# Reshaping a nanobody against a Mesorhizobium response regulator

The target is a response regulator from Mesorhizobium, or possibly one domain of it. The site is a largely hydrophobic patch of helix, strand and loop, with arginines around it.

Target sequence: MGVEKQTVLVLEDEVLISMDVEEALIEAGFHVAALRSCVDAAAFLADHRPDAAVLDVRLTDGDCSAIARHLVDQGVPFVVHTGMISEGQDPVFLLGARVTKPAGATAIVDRVKALLTVA

Starting nanobody: QVQLQESGGGLEQPGGSLRLSCATSGVSSRIYGMGWYRQAPGKQRELVATFPHVYGINYADFVEGRFTISRDNAKNTVYLQMNGLRPEDTAVYYCHAIIFNYPADEFLQYWGQGTQVTVSS

This is the structural model for those sequences.
């Protein structure tokens, strides 16, 4: 029996925020796949199924609604990290757990743990 | 055509209980989330409780353990058991669902007509 770390996909358009979230998740015992574009995320998801994800609504090459739809189809829970909640956003984001700014990396990690710990 | 039908609202005294029901009909696709929102006069609509398909139940902080959401999968019905009612719980309670529309390849939101909950002061 070995130690099996759960994998968290992190999609974040700001490098420093992404590094903070990745470091906090690693310290919490997760394996992290940190990506910054919809194209890279789609390629990752074609070959991998993460245990959870942290999504920014906007990435360098567009919003992540298509990625969120893929995660829903795969049954993967996700956190939506956003500075603004808009009624114009794809309703798929309502299927994720929201963490609004100015929440820090600790709040995101706590929400990820909650999503992966079924009470 | 998708319809959400709420029932169970009414007038109660502080400390009382009500059970809201929301039945869905006309659904040909998977329901990905159901829940309850509320709106008091002059206030914005706010989340009370949701039951997303992919993870566990989410309650707003103001619920403070007084309300319990539950689901009857065979009936596509969601319930909100409201205990320890307070005057500030007075609002119209709306059922909400998120359903995937395969022909349009998109998620859509649906709302019920609302049911009034009034807790006397």
């Amino acid at each position: 029996m070995g130690v099996e770390k759960q994998t968290v996909l992190v999609l974040e358009d700001e490098v420093l925020i992404s590094m903070d979230v990745e470091e906090a998740l690693i310290e919490a015992g997760f394996h992290v796949a940190a990506l910054r574009s919809c194209v890279d995320a789609a390629a990752f998801l074609a070959d991998h199924r993460p245990d959870a994800a942290v999504l920014d609504v906007r990435l360098t090459d567009g919003d992540c609604s298509a990625i969120a739809r893929h995660l829903v189809d795969q049954g993967v829970p996700f956190v939506v990290h956003t500075g603004m909640i808009s009624e114009g956003q794809d309703p798929v984001f309502l299927l994720g757990a929201r963490v609004t700014k100015p929440a820090g990396a600790t709040a995101i990690v706590d929400r990820v743990k909650a999503l992966l710990t079924v009470a | 055509q998708v319809q959400l039908q709420e029932s169970g609202g009414g007038l109660e005294q502080p400390g009382g209980s009500l059970r809201l029901s929301c039945a869905t009909s006309g659904v040909s696709s998977r329901i990905y989330g159901m829940g309850w929102y509320r709106q008091a006069p002059g206030k914005q609509r706010e989340l009370v409780a949701t039951f997303p398909h992919v993870y566990g139940i989410n309650y707003a902080d103001f619920v403070e353990g007084r309300f319990t959401i539950s689901r009857d999968n065979a009936k596509n019905t969601v319930y909100l058991q409201m205990n320890g009612l307070r005057p500030e719980d007075t609002a119209v309670y709306y059922c909400h669902a998120i359903i995937f529309n395969y022909p349009a390849d998109e998620f859509l939101q649906y709302w019920g007509q609302g049911t009034q909950v009034t807790v006397s002061s």

Numbering runs sequentially along each chain, without an antibody scheme. Every structure here is modelled, and each mutation's effect is inferred from those predictions rather than measured.

At the start, the binder's Y32 (CDR1) rests on target V72 and L95, and its Y55 (CDR2) on P77. From CDR3, I98 meets target L94 and L95, F107 covers R69, V92 and L95, and Q109 touches P91. Each variant is built on the best design so far and compared with it.

## Y32D/Y55W

What do an acid in CDR1 and a larger ring in CDR2 do? Together they are predicted to be harmless, with no clear gain. D32 keeps target L95 but loses V72, while W55 spreads from P77 onto V76, F78, L95 and G96. Loss and gain may cancel, and the starting design stays.

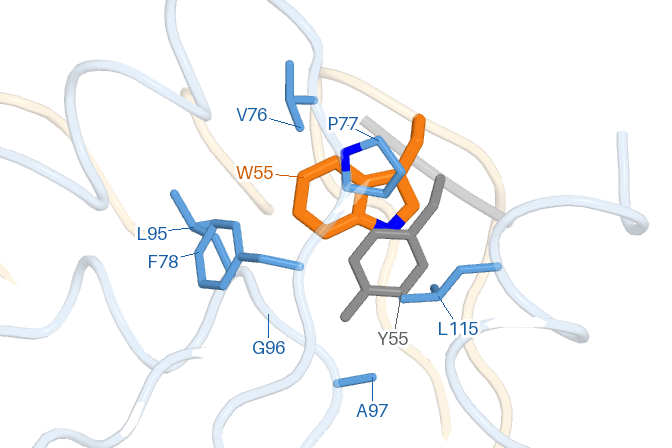
Y55W beside target P77, F78 and L95, with the old side chain gray, the new one orange and target residues blue. In every panel, a dashed line is a polar contact in that particular model; only those that persist from model to model count as bonds in the text.

## I98F

Does an aromatic ring suit this CDR3 position? The mutation is predicted to be harmful. Isoleucine sat against target L94 and L95, whereas the variant finds no reliable pose. Phenylalanine is hydrophobic too, so its bulk or shape is the likelier problem.

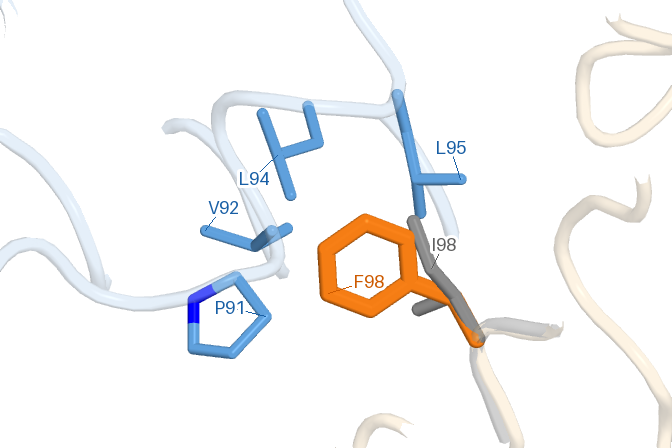
I98F overlaid on the earlier pose, near target L94 and L95.

## N58E/F107Q

How does a more polar pair fare? The calculation disfavors it. N58, in CDR2, only grazed target R111, but F107 covered a mostly greasy surface that glutamine should suit less well. With no dependable pose, the blame remains unassigned.

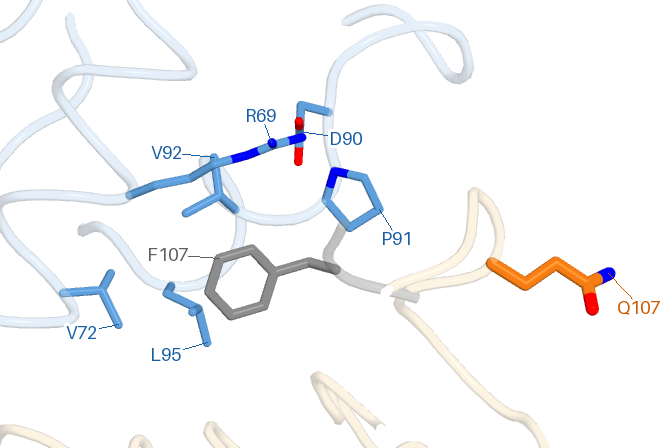
F107Q overlaid on the earlier pose, near target R69, V92 and L95.

## Y32L/Y55F

Can purely hydrophobic residues replace two tyrosines? This variant is predicted to bind worse. The tyrosines lay on target V72, L95 and P77, and the model cannot place the new binder confidently. Losing a ring or either hydroxyl could matter.

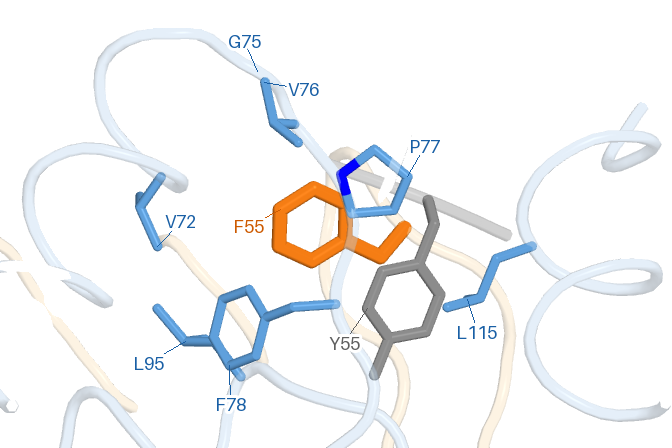
Y55F near target V76, P77 and F78.

## N58E/L108K

What about an acid in CDR2 and a base in CDR3? The pair is predicted to be helpful and becomes the best design so far. Where N58 only brushed target R111, E58 forms salt bridges with R98 and R111. Binder position 108 makes no lasting contact either way, so charge pairing is the likely, though not isolated, cause.

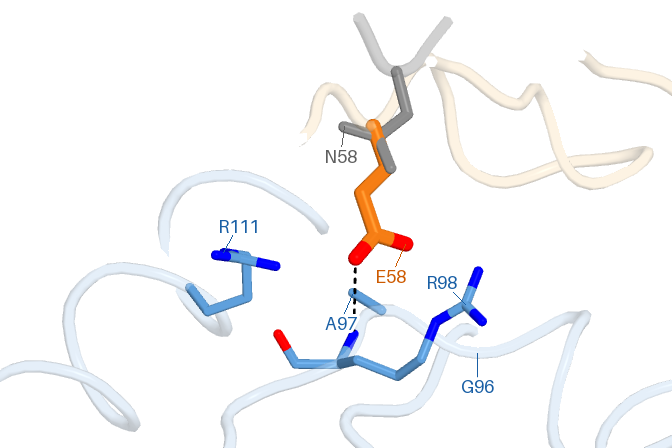
N58E beside target R98 and R111.

## G33E/I98V

How do a larger residue 33 and a smaller residue 98 combine? The result is computed to be unfavorable, with no trustworthy pose. G33, in CDR1, skimmed target L95, so glutamate may crowd a charge against that leucine. Valine also trims the side chain facing L94 and L95.

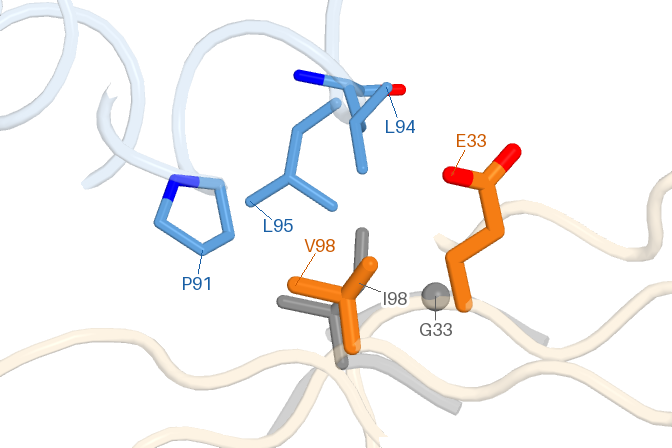
I98V and G33E near target P91, L94 and L95.

## P52L/H53L

Do two leucines suit CDR2? The calculation is indifferent, and neither is kept. L52 settles onto target L95, which proline hardly reached, while L53 gives up histidine's faint contact with V72. The two effects may offset each other.

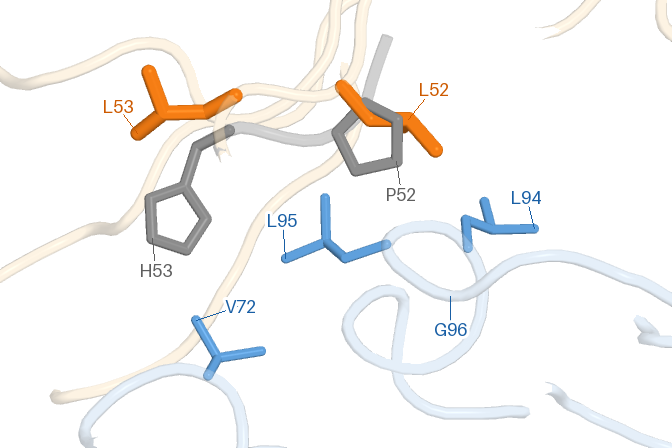
P52L and H53L near target V72, L95 and G96.

## T50S/F107I

What if both side chains shrink? The pair is predicted to be very harmful, and the pose becomes uncertain. T50, in CDR2, scarcely met target R98, whereas F107 spanned R69, P91, V92 and L95. Isoleucine may be unable to cover that breadth.

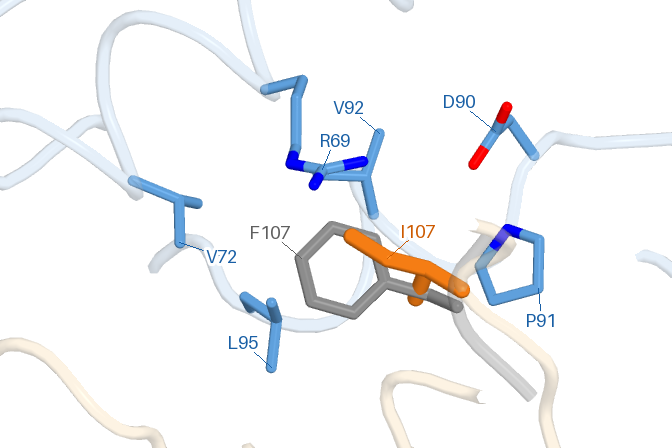
F107I near target R69, P91, V92 and L95.

## E106W/Q109L

Does a greasier CDR3 help? This variant is predicted to bind far worse and has no credible pose. E106 lay at the edge of target R69, and Q109 against P91 and L94. Removing an acid near an arginine may hurt, but the contacts do not settle it.

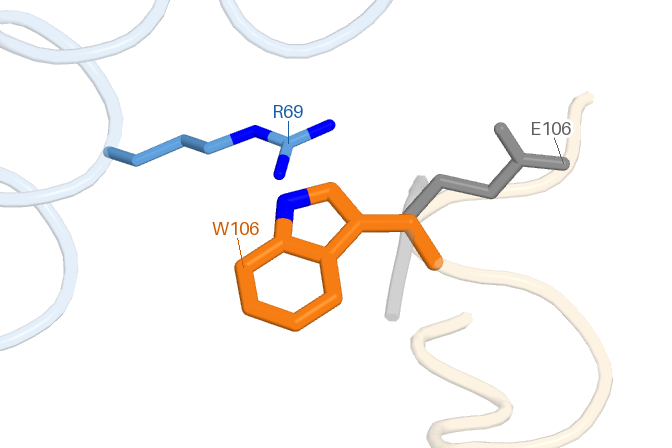
E106W overlaid on the earlier pose, near target R69.

## Y32V/F107W

Can one aromatic shrink while another grows? The calculation strongly disfavors this, and the binder's placement is unresolved. Valine may fall short of target V72 and L95, which Y32 reached, while tryptophan may overfill F107's place beside V92.

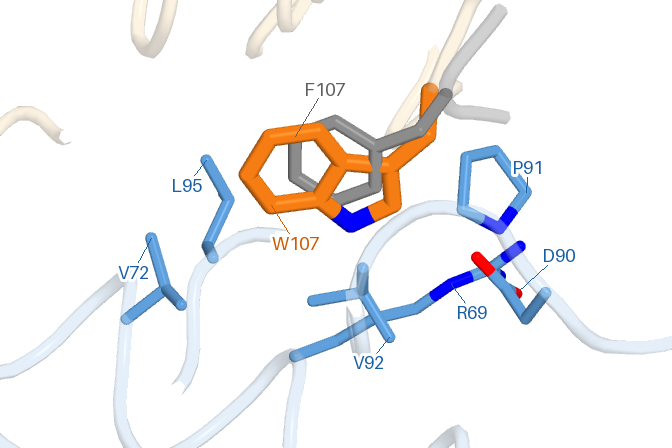
F107W near target R69, V92 and L95.

## D105G/F107Q

What do glycine and glutamine do in CDR3? They are computed to be highly unfavorable, leaving no convincing pose. D105 hydrogen-bonded through its backbone to target R69. Glycine retains that backbone but may loosen the loop, while glutamine again removes the ring over V92 and L95.

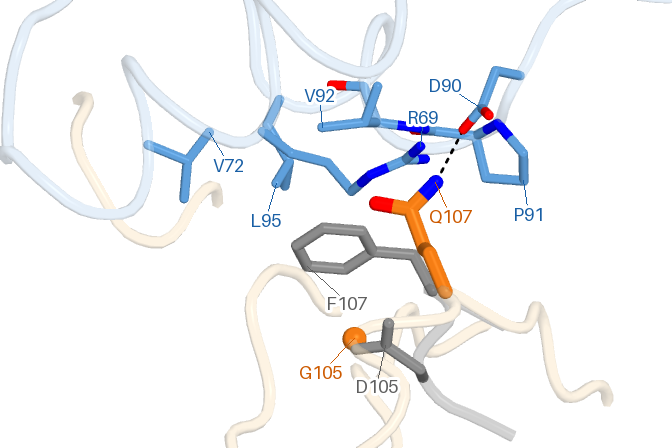
F107Q and D105G near target R69, V92 and L95.

## Y32V/D105E

How does valine fare alongside a longer acid? Again, the variant is predicted to bind much worse. Neither Y32's packing on target V72 and L95 nor D105's bond to R69 can be traced to a dependable new pose. Since glutamate preserves the charge, the lost tyrosine is a reasonable suspect.

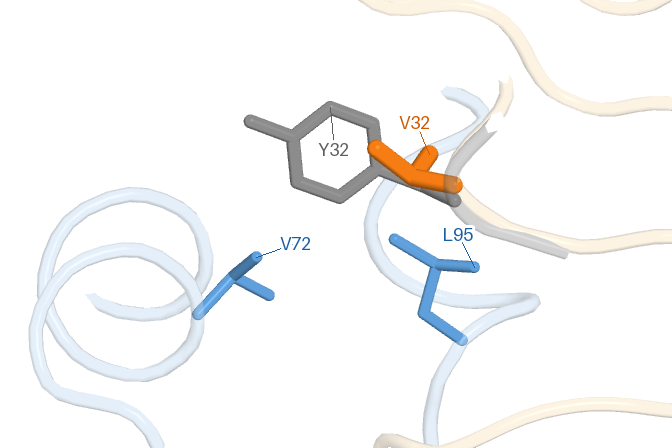
Y32V near target V72 and L95.

## P52L/G56N

What happens when proline and glycine leave CDR2? The calculation favors this pair, making it the best design so far. L52 extends proline's faint touch on target L95 into packing on L95, G96 and A97. Glycine had no stable contact, but N56 rests on target L115 and hydrogen-bonds to its backbone.

The loop seems to reseat: binder H53 now lies on target V72 and G75 and bonds to the V76 backbone, while binder Y55 leaves P77.

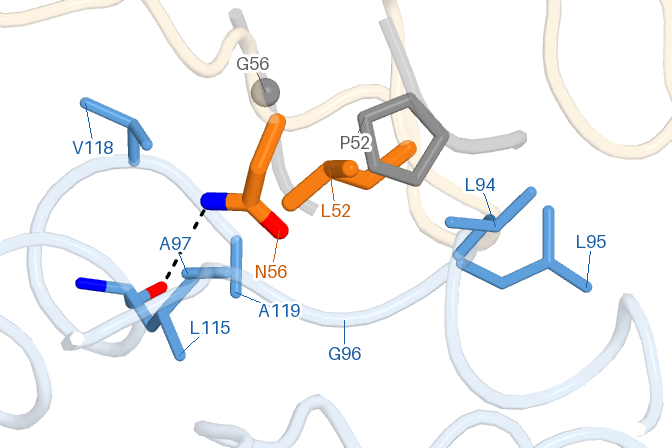
P52L and G56N near target L95, G96, A97 and L115.

## Y55D

Does aspartate suit this CDR2 position? It is predicted to be helpful, and the mutation is carried forward. Neither the tyrosine nor the aspartate holds a contact with the target here, so direct interactions do not explain the gain.

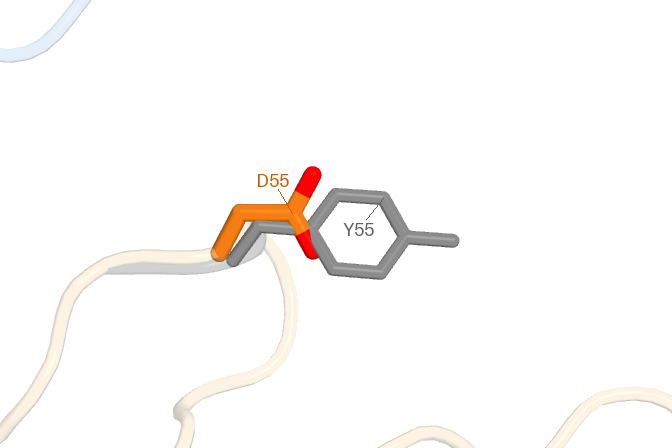
Y55D, with no target residue close enough to draw.

## I98V/F100L

Can CDR3 take two smaller hydrophobic residues? They are predicted to be harmless but no better, and are not kept. V98 retains target L94 and L95 and adds P91, while L100 reaches R69, which phenylalanine did not steadily touch. Valine thus looks acceptable in this setting.

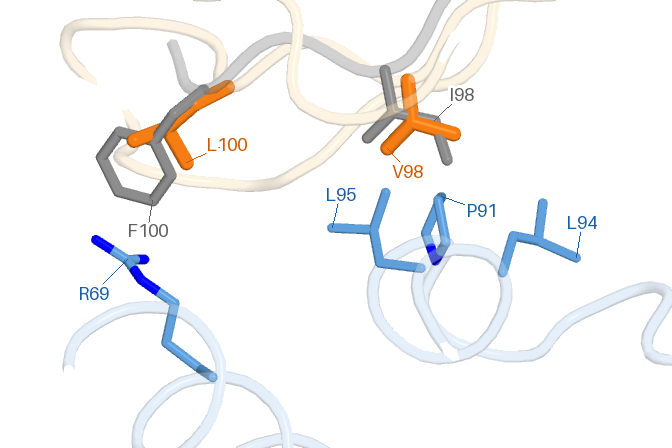
I98V and F100L near target R69, P91, L94 and L95.

## Y32M/E58A

What do methionine and alanine bring? The outcome is computed to be very unfavorable. M32 keeps target L95 but loses V72. A58 forfeits glutamate's packing on target A97, its hydrogen bond to the R98 backbone and its salt bridge with R111, probably the heavier loss.

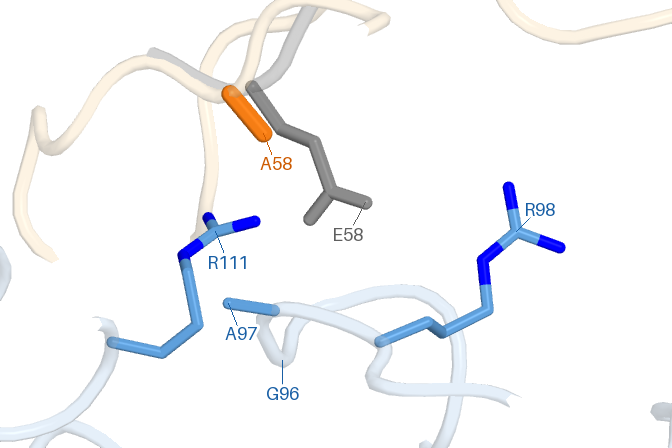
E58A near target A97, R98 and R111.

## N56G/E58N

What if two CDR2 residues revert? The reversal is strongly disfavored by the calculation, and no firm pose emerges. Glycine lacks the side chain that met target L115, and neutral asparagine cannot form a salt bridge with R111. Either loss could contribute.

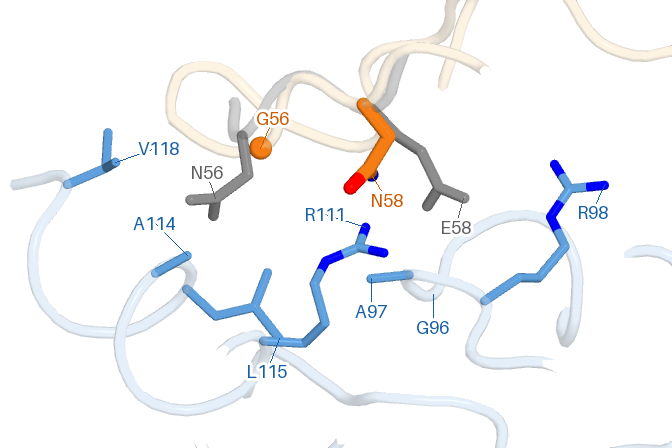
E58N and N56G overlaid on the earlier pose, near target R98, R111 and L115.

## I98D/F107L

Will CDR3 accept aspartate and leucine? The pair is predicted to be severely harmful, with the pose left in doubt. Aspartate would put a charge where I98 met target L94 and L95. Leucine offers less surface than F107 spread across R69, V72, V92 and L95.

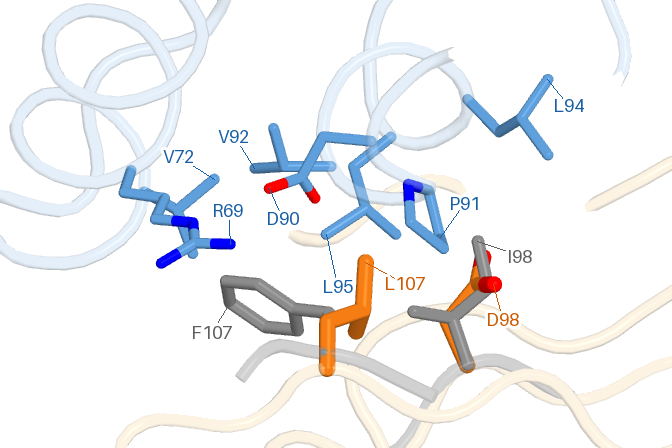
F107L and I98D overlaid on the earlier pose, near target V92, L94 and L95.

## H53Y/V54M

Is there room for larger CDR2 side chains? This variant is predicted to bind worse. Y53 keeps all of histidine's contacts, including the bond to the target V76 backbone. M54 holds target G75 but loses valine's contact with P77, which may explain the decline.

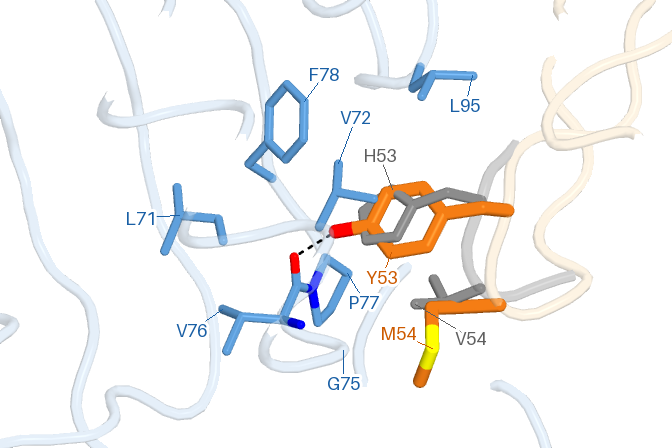
H53Y and V54M near target V72, G75, V76 and P77.

## The resulting design

The best design overall carries P52L/Y55D/G56N/N58E/L108K. It is predicted to bind far better than the start, although its modelled interface is only moderately confident.

Final sequence: QVQLQESGGGLEQPGGSLRLSCATSGVSSRIYGMGWYRQAPGKQRELVATFLHVDNIEYADFVEGRFTISRDNAKNTVYLQMNGLRPEDTAVYYCHAIIFNYPADEFKQYWGQGTQVTVSS

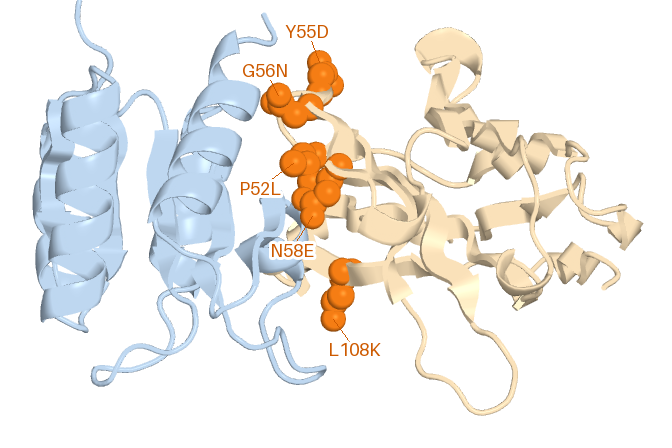
The final complex, with the target pale blue, the binder pale orange and side chains changed from the start as orange spheres.

## What this target wants

The predictions favor hydrophobic cover around target L95, supplied by binder Y32, L52, H53, I98 and F107. Position 98 suits a compact branched side chain, isoleucine or perhaps valine. Tyrosine at 32 and phenylalanine at 107 look worth keeping, though neither was changed alone. Binder V54 and Q109 extend the cover to target P77 and P91.

Around this patch, the calculation favors polar partners: binder E58 for target R111 and the R98 backbone, N56 for the L115 backbone, and H53 for the V76 backbone. Framework Y37 also hydrogen-bonds to target R98. At binder position 55, which ends up out of contact, aspartate is preferred to tyrosine.

The predictions argue against bulk at binder position 98 and, from paired mutations only, against charge there, replacing F107 or removing the acid at 58. Extra hydrophobicity is not reliably favored, and fit appears to matter more.